Client: What chemical problem does this site on Malassezia protein ROT1 pose?

Consultant: A binder must satisfy a strand's backbone hydrogen bonds while fitting among tyrosines and the side chains of a neighbouring helix. All structures and binding effects here are computed predictions, not measurements.

Client: Here is the target: MGQVWACLLSLLLFVSTVRAQNKPYSGVADTLIEGTWSSGTGAVTTGPEFYNLVNNTFNVPSVPGQAYSFHMINKTHGYWEQALYIIQSNGTRPLGCYTAQLIWQHGNYTIFPDTSIRLDPFTADGRMQLLDTCGTNPNKIYYYSQSEVMKGYDITTYIHYNEPTYKLQLYQFDGQLKPPMYLRYKPPQMMPTQGLHMIMYGLM

And the starting minibinder: DLREKYEKAEKELKKLMKSLGDKEKIKELIQKLIDNFDGPIILPEDGDFTKEDEEIIFKALAILDKYRSQ

The two are predicted to dock like this:
């Protein structure tokens, strides 16, 4: 007597990915990308709380996360700012130390008809810091300028503690999801929208 | 045309390098800017740089930005 196993694929075919979502706010004049968006609790945010232009130093947030601010000039163009605090876990370090990256950039963006976004930094206005709480390496800051292409984005509604808000989903160049972000400020909390270091040194 | 922009940026950056005398760390940094004209910039800010050195570095970054942006 051979055993006939039930096909498990039929049981898995009914997994629904549909999430209940509320409609966008009717009072938002524009459901486009304008504003400050941050992940998690919002500990990482754009603006002077993240990067100190006077000292050229990062103010390390309490927890990791990401934030993007967008200031629209029109439907397809505007200014952006990025604040990233990313922990790179090290499975070979059992003592609770870590390595991490802090990244700050700002510049211009372009939204294309296919909903992709090109983020173009002002070359002089980008910094990265590597933190290594485990090693003997100094915590060095780098001049940093890296253009990025998001394959797409979407904005949906979300209710959090009885407050309606918007969720921004960015899709990486390869289509993988970035962590979801939530609208925190409109108008955006970000640095001035011009080349800051060039102005500080009289180079513009 | 990208080649033309690169050549103009390289010319201005090399002119800046010649004016620097014996500041070899800054010259190396500027050469890396030339080499990475079309790509990402990831260069250490050593902390050995004086304020005068930083002004030179930002001039170099401004030259690069002038020709990279359209």
């Amino acid at each position: 007597m051979g055993q006939v196993w039930a096909c498990l694929l039929s049981l898995l075919l009914f997994v629904s990915t549909v999430r209940a979502q509320n409609k966008p706010y009717s009072g938002v004049a524009d459901t486009l990308i304008e504003g400050t968006w941050s992940s998690g609790t919002g500990a990482v945010t754009t603006g002077p709380e993240f990067y100190n232009l006077v000292n050229n130093t990062f103010n390390v947030p309490s927890v990791p996360g990401q934030a993007y601010s967008f200031h629209m000039i029109n439907k397809t163009h505007g200014y952006w700012e990025q604040a990233l605090y990313i922990i790179q876990s090290n499975g070979t370090r059992p003592l609770g130390c870590y390595t991490a990256q802090l990244i700050w950039q700002h510049g211009n963006y372009t939204i294309f008809p296919d909903t992709s976004i090109r983020l173009d930094p002002f070359t002089a206005d980008g910094r990265m810091q590597l933190l290594d709480t485990c090693g003997t390496n100094p915590n060095k800051i780098y001049y940093y300028s890296q253009s990025e292409v998001m394959k797409g984005y979407d904005i949906t509604t979300y209710i959090h503690y009885n407050e309606p808000t918007y969720k921004l989903q960015l899709y990486q160049f390869d289509g993988q999801l970035k962590p979801p972000m939530y609208l925190r400020y409109k108008p955006p909390q970000m640095m001035p929208t011009q080349g800051l270091h060039m102005i500080m040194y009289g180079l513009m | 045309d990208l080649r033309e922009k690169y050549e103009k940026a390289e010319k201005e950056l090399k002119k800046l390098m010649k004016s620097l005398g014996d500041k070899e760390k800054i010259k190396e940094l500027i050469q890396k800017l030339i080499d990475n004209f079309d790509g990402p910039i990831i260069l250490p800010e050593d902390g050995d740089f004086t304020k005068e050195d930083e002004e030179i570095i930002f001039k170099a970054l401004a030259i690069l930005d002038k020709y990279r942006s359209q």

How do they meet?

Consultant: The binder's strand, around Ile41 to Pro44, pairs with the target's Ile141 to Ser145. Its third helix lies across the target's Thr123, Tyr143, Met198 and Tyr201. Each variant is compared with the parent, the best design so far.

Client: Is E55Q harmful or helpful?

Consultant: Harmful, the prediction suggests. Glu55, in the binder's third helix, rests against target Tyr201. Glutamine is similar in size but uncharged. The variant has no reliable placement, so the cause is unclear.

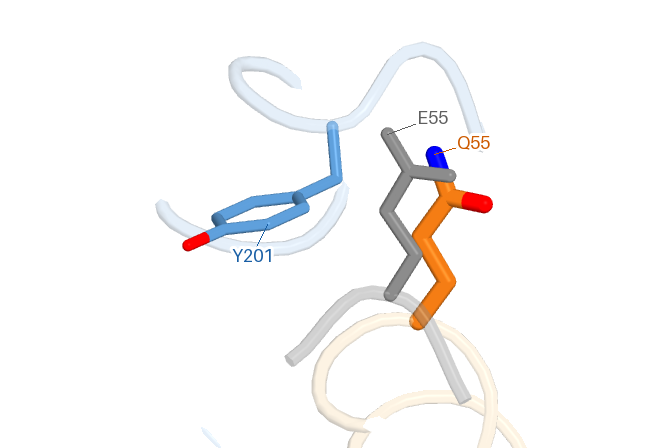
E55Q near target Tyr201, with the old side chain gray, the new one orange and the target blue. Only one of the repeated predictions is pictured each time, with dashes for its possible hydrogen bonds; the text goes by what most predictions agree on, which may be fewer bonds.

Client: How would I41E with E45D change the interaction?

Consultant: They would weaken it greatly in the model, leaving no trustworthy pose. Binder Ile41 covers target Tyr143 and Ser145, while Glu45 bonds to Ile141's backbone. Putting charge at a hydrophobic contact may be costly, but the mutations' effects can't be separated.

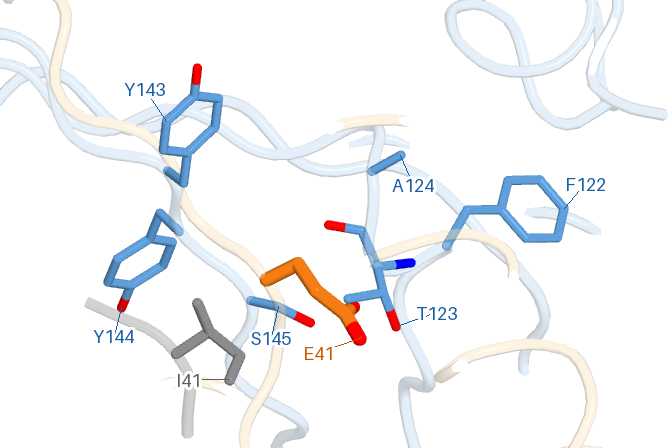
I41E laid onto the parent's pose, near target Tyr143, Tyr144 and Ser145.

Client: Describe how the K59M variant binds compared with the parent.

Consultant: It is predicted to bind far more weakly. The binder's helical Lys59 leans on target Leu203. Methionine might seem a natural partner for leucine, yet the complex becomes uncertain. Perhaps the lysine's charge matters.

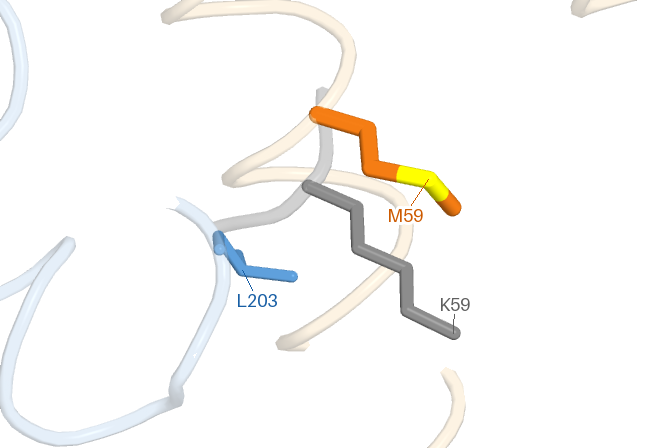
K59M near target Leu203.

Client: If we make E45I, do we lose affinity?

Consultant: No, we gain a lot of predicted affinity. Just past the binder's strand, Glu45 bonds to target Ile141's backbone and touches Tyr143. Isoleucine keeps both and adds side-chain contact with Ile141 and Tyr142, probably suiting this greasy patch better than a carboxylate. This becomes the parent.

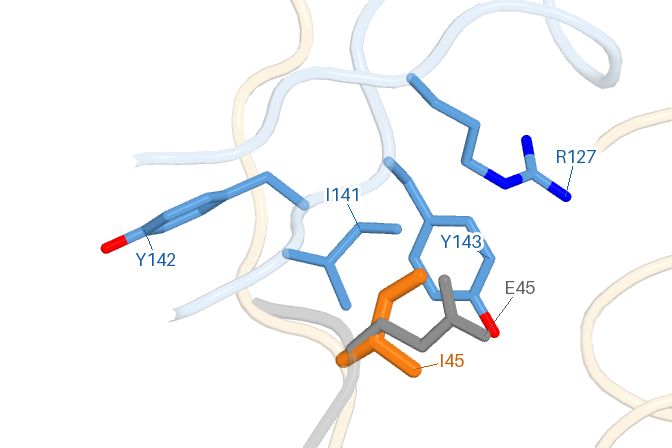
E45I among target Ile141, Tyr142 and Tyr143.

Client: Does I45M hurt or help?

Consultant: It hurts, by the prediction. Methionine retains the same backbone bond and the same neighbours, so contacts don't explain it. Isoleucine's stiffer, branched shape may fit better.

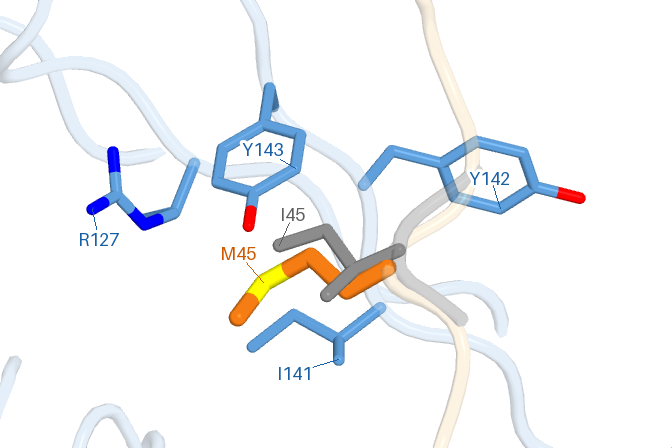
I45M among target Ile141, Tyr142 and Tyr143.

Client: How would K59V change the interaction?

Consultant: It would be expected to weaken it sharply. Valine loses lysine's hold on target Leu203, and binder Leu43 replaces Leu29 against target Tyr143. Both uncharged replacements at 59 fare badly, suggesting that a long, charged side chain belongs here.

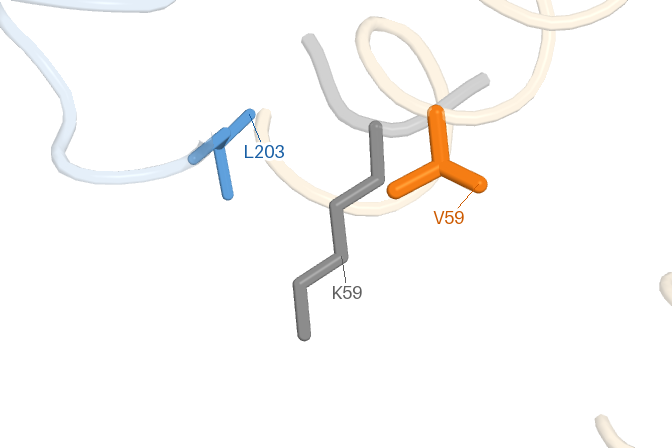
K59V near target Leu203.

Client: How does the P44V variant compare with the parent?

Consultant: Its predicted binding is much weaker, with no dependable pose. Pro44 ends the binder's strand against target Tyr142. Its ring restricts the backbone, which may help position the neighbouring hydrogen bonds.

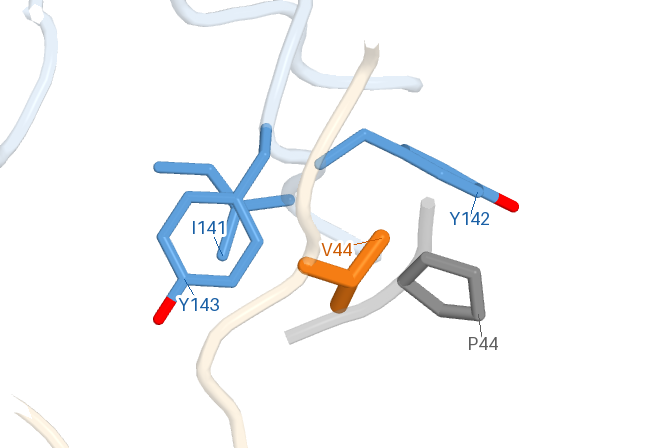
P44V laid onto the parent's pose, beside target Ile141, Tyr142 and Tyr143.

Client: If we make F49H, do we lose affinity?

Consultant: Yes, computed affinity falls. Phe49, in a binder loop, only grazes target Tyr143, whereas histidine contacts it and hydrogen-bonds to it. Other contacts shift too, with binder Leu29 leaving that tyrosine. The extra bond may not repay removing a polar ring from water.

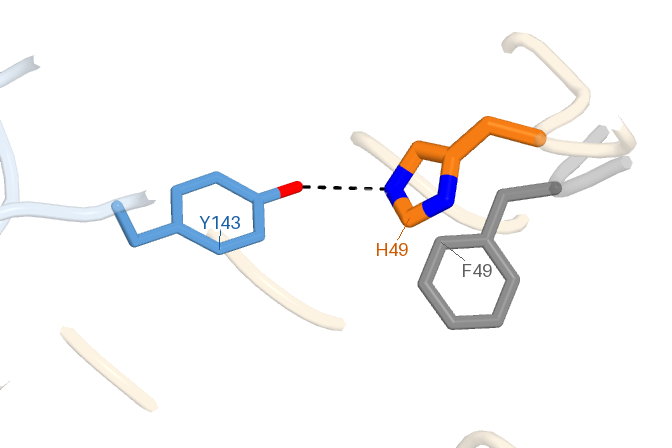
F49H beside target Tyr143.

Client: Is I42L harmful or helpful?

Consultant: Harmful, according to the model. In the binder's strand, Ile42 touches target Tyr142 and Tyr144. Leucine trades Tyr144 for Met128. Branching close to the backbone favors strands, which may also give isoleucine an advantage.

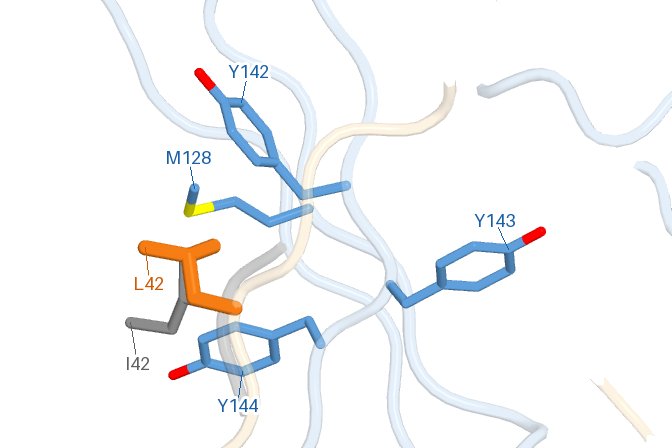
I42L among target Met128, Tyr142 and Tyr144.

Client: What would E54R do to the interaction?

Consultant: It would weaken it severely, the prediction says. From the binder's third helix, Glu54 hydrogen-bonds to target Tyr201. Arginine loses that bond and merely brushes Tyr143. An acceptor for the tyrosine's hydroxyl seems useful, though the charge reversal could also matter.

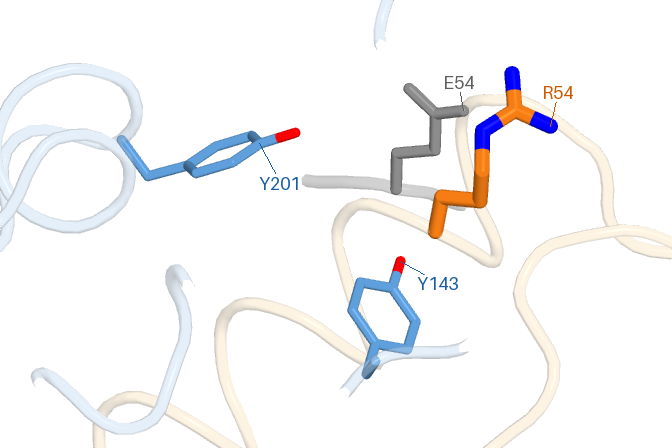
E54R near target Tyr143 and Tyr201.

Client: Describe how the variant with L43I and E55K binds.

Consultant: More tightly than the parent, as modelled. In the binder's strand, Ile43 keeps leucine's backbone bond to target Tyr143 and adds side-chain contact. In the helix, Lys55 stays on target Tyr201 and also reaches Leu203. Either could account for the gain, and both enter the new parent.

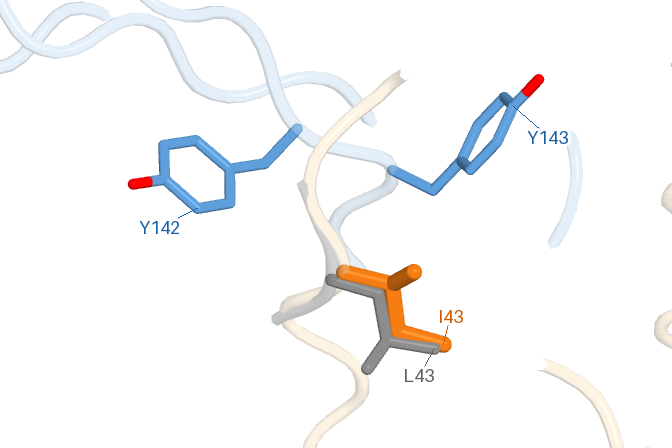
L43I beside target Tyr142 and Tyr143.

Client: If we make E54M and D65E, do we lose affinity?

Consultant: Yes, predicted affinity drops steeply. Binder Met54 touches target Tyr143 and Tyr201 but gives up the hydrogen bond to Tyr201. Farther along the helix, the longer Glu65 still meets target Thr123 but loses aspartate's bond to it. Either loss could be responsible.

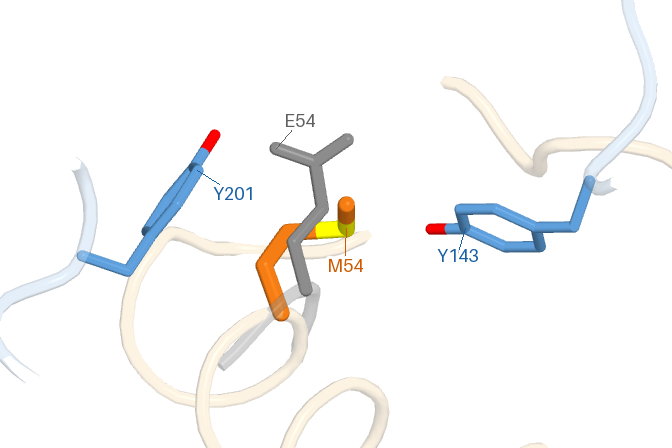
E54M near target Tyr143 and Tyr201.

Client: Are F49I and F58H together harmful or helpful?

Consultant: Neither, apparently, in the prediction, so the parent stays. Binder residue 49 still only skims target Tyr143. In the helix, His58 keeps phenylalanine's contacts with target His197 and Tyr201, loses Ala124, Tyr143 and Met198, and hydrogen-bonds to Arg127. Gains and losses may cancel.

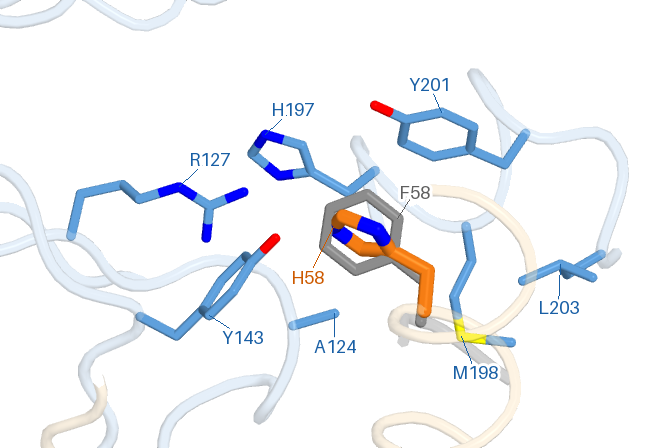
F58H among target Arg127, His197, Met198 and Tyr201.

Client: How would I43T with A62Q change the interaction?

Consultant: They would weaken it drastically in the model, with no settled pose. Threonine puts a hydroxyl where binder Ile43 meets target Tyr143, and glutamine may crowd the spot where the helix's Ala62 meets target Met198. Neither can be blamed alone.

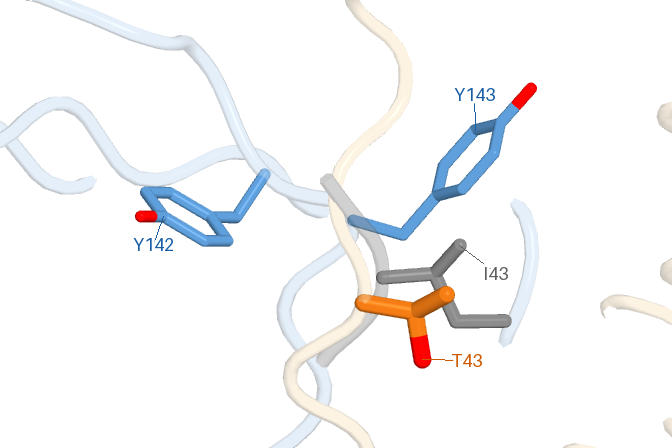
I43T laid out beside target Tyr142 and Tyr143.

Client: Describe how the P44Y variant binds compared with the parent.

Consultant: Far more weakly, by the prediction. Tyrosine touches target Lys140 and Tyr142 just as proline does, but binder Lys51, Glu54 and Lys55 lose interactions with target Tyr201. Together with the valine result, this suggests proline shapes how the whole binder sits.

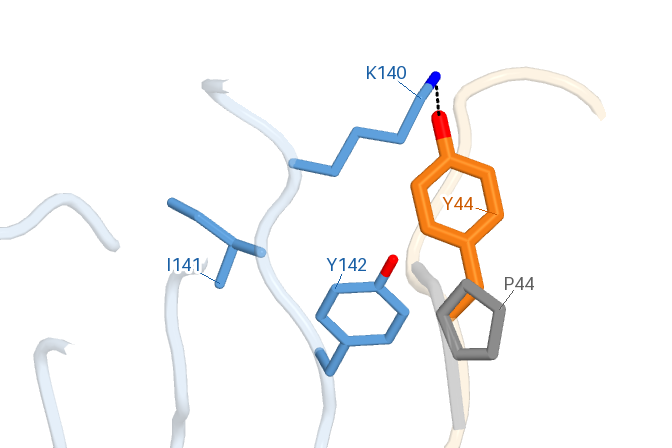
P44Y beside target Lys140, Ile141 and Tyr142.

Client: If we make F58I, do we lose affinity?

Consultant: No, predicted affinity rises. Binder Ile58 keeps phenylalanine's contacts with target Ala124, His197, Met198 and Tyr201, and exchanges Tyr143 for Leu203. Binder Leu61 now reaches Tyr143, while Pro40 and Lys51 lose their contacts. The smaller side chain may let the helix seat better, and it is kept.

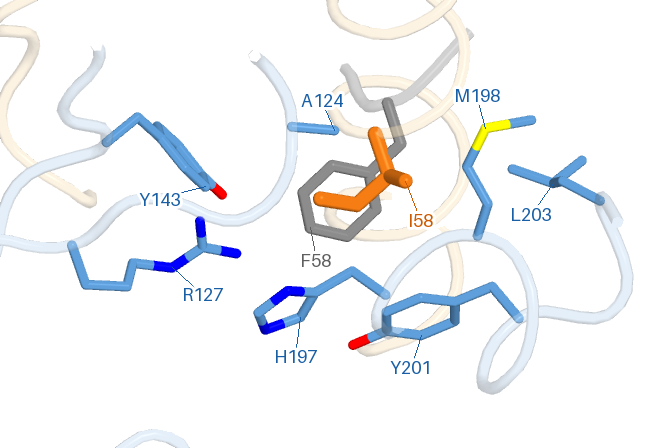
F58I among target Ala124, Tyr143, His197, Met198, Tyr201 and Leu203.

Client: Which design is best overall?

Consultant: The one carrying L43I, E45I, E55K and F58I. It has a confidently modelled interface and far better predicted binding than the start.

Its sequence is: DLREKYEKAEKELKKLMKSLGDKEKIKELIQKLIDNFDGPIIIPIDGDFTKEDEKIIIKALAILDKYRSQ

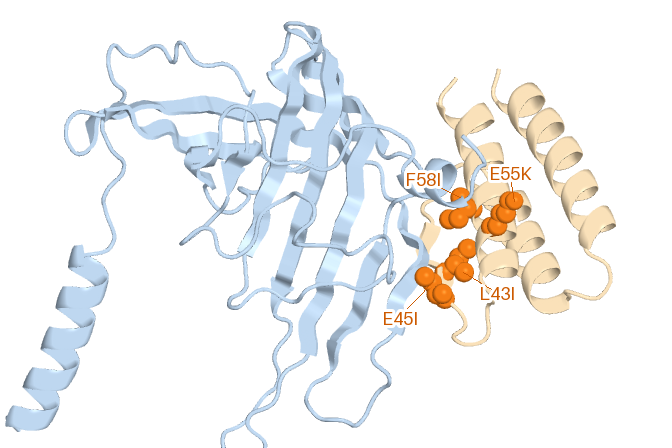
The final complex, with the target pale blue, the binder pale orange and side chains differing from the start as orange spheres.

Client: So what does this target want from a binder?

Consultant: The predictions favor a hydrophobic strand whose residues 41, 43 and 45 bond to the backbone of target Ser145, Tyr143 and Ile141. They favor isoleucine at binder positions 41, 42, 43 and 45, most clearly 42 and 45, with proline at 44.

On the binder's helix, they favor compact, hydrophobic Ile58 against target Met198 and Tyr201, with Ile57 and Leu61 covering Tyr143. Glu54 and Lys59 seem worth keeping, although in the final model Glu54 touches Tyr201 without a hydrogen bond and Lys59 has no steady contact. Support for Lys55, small Ala62 and Asp65, which bonds to target Thr123, comes from paired mutations and is less certain.

They argue against replacing the proline, making 59 hydrophobic, reversing the charge at 54 and, more tentatively, putting polar side chains in the strand. An added hydrogen bond is not by itself enough to improve predicted binding.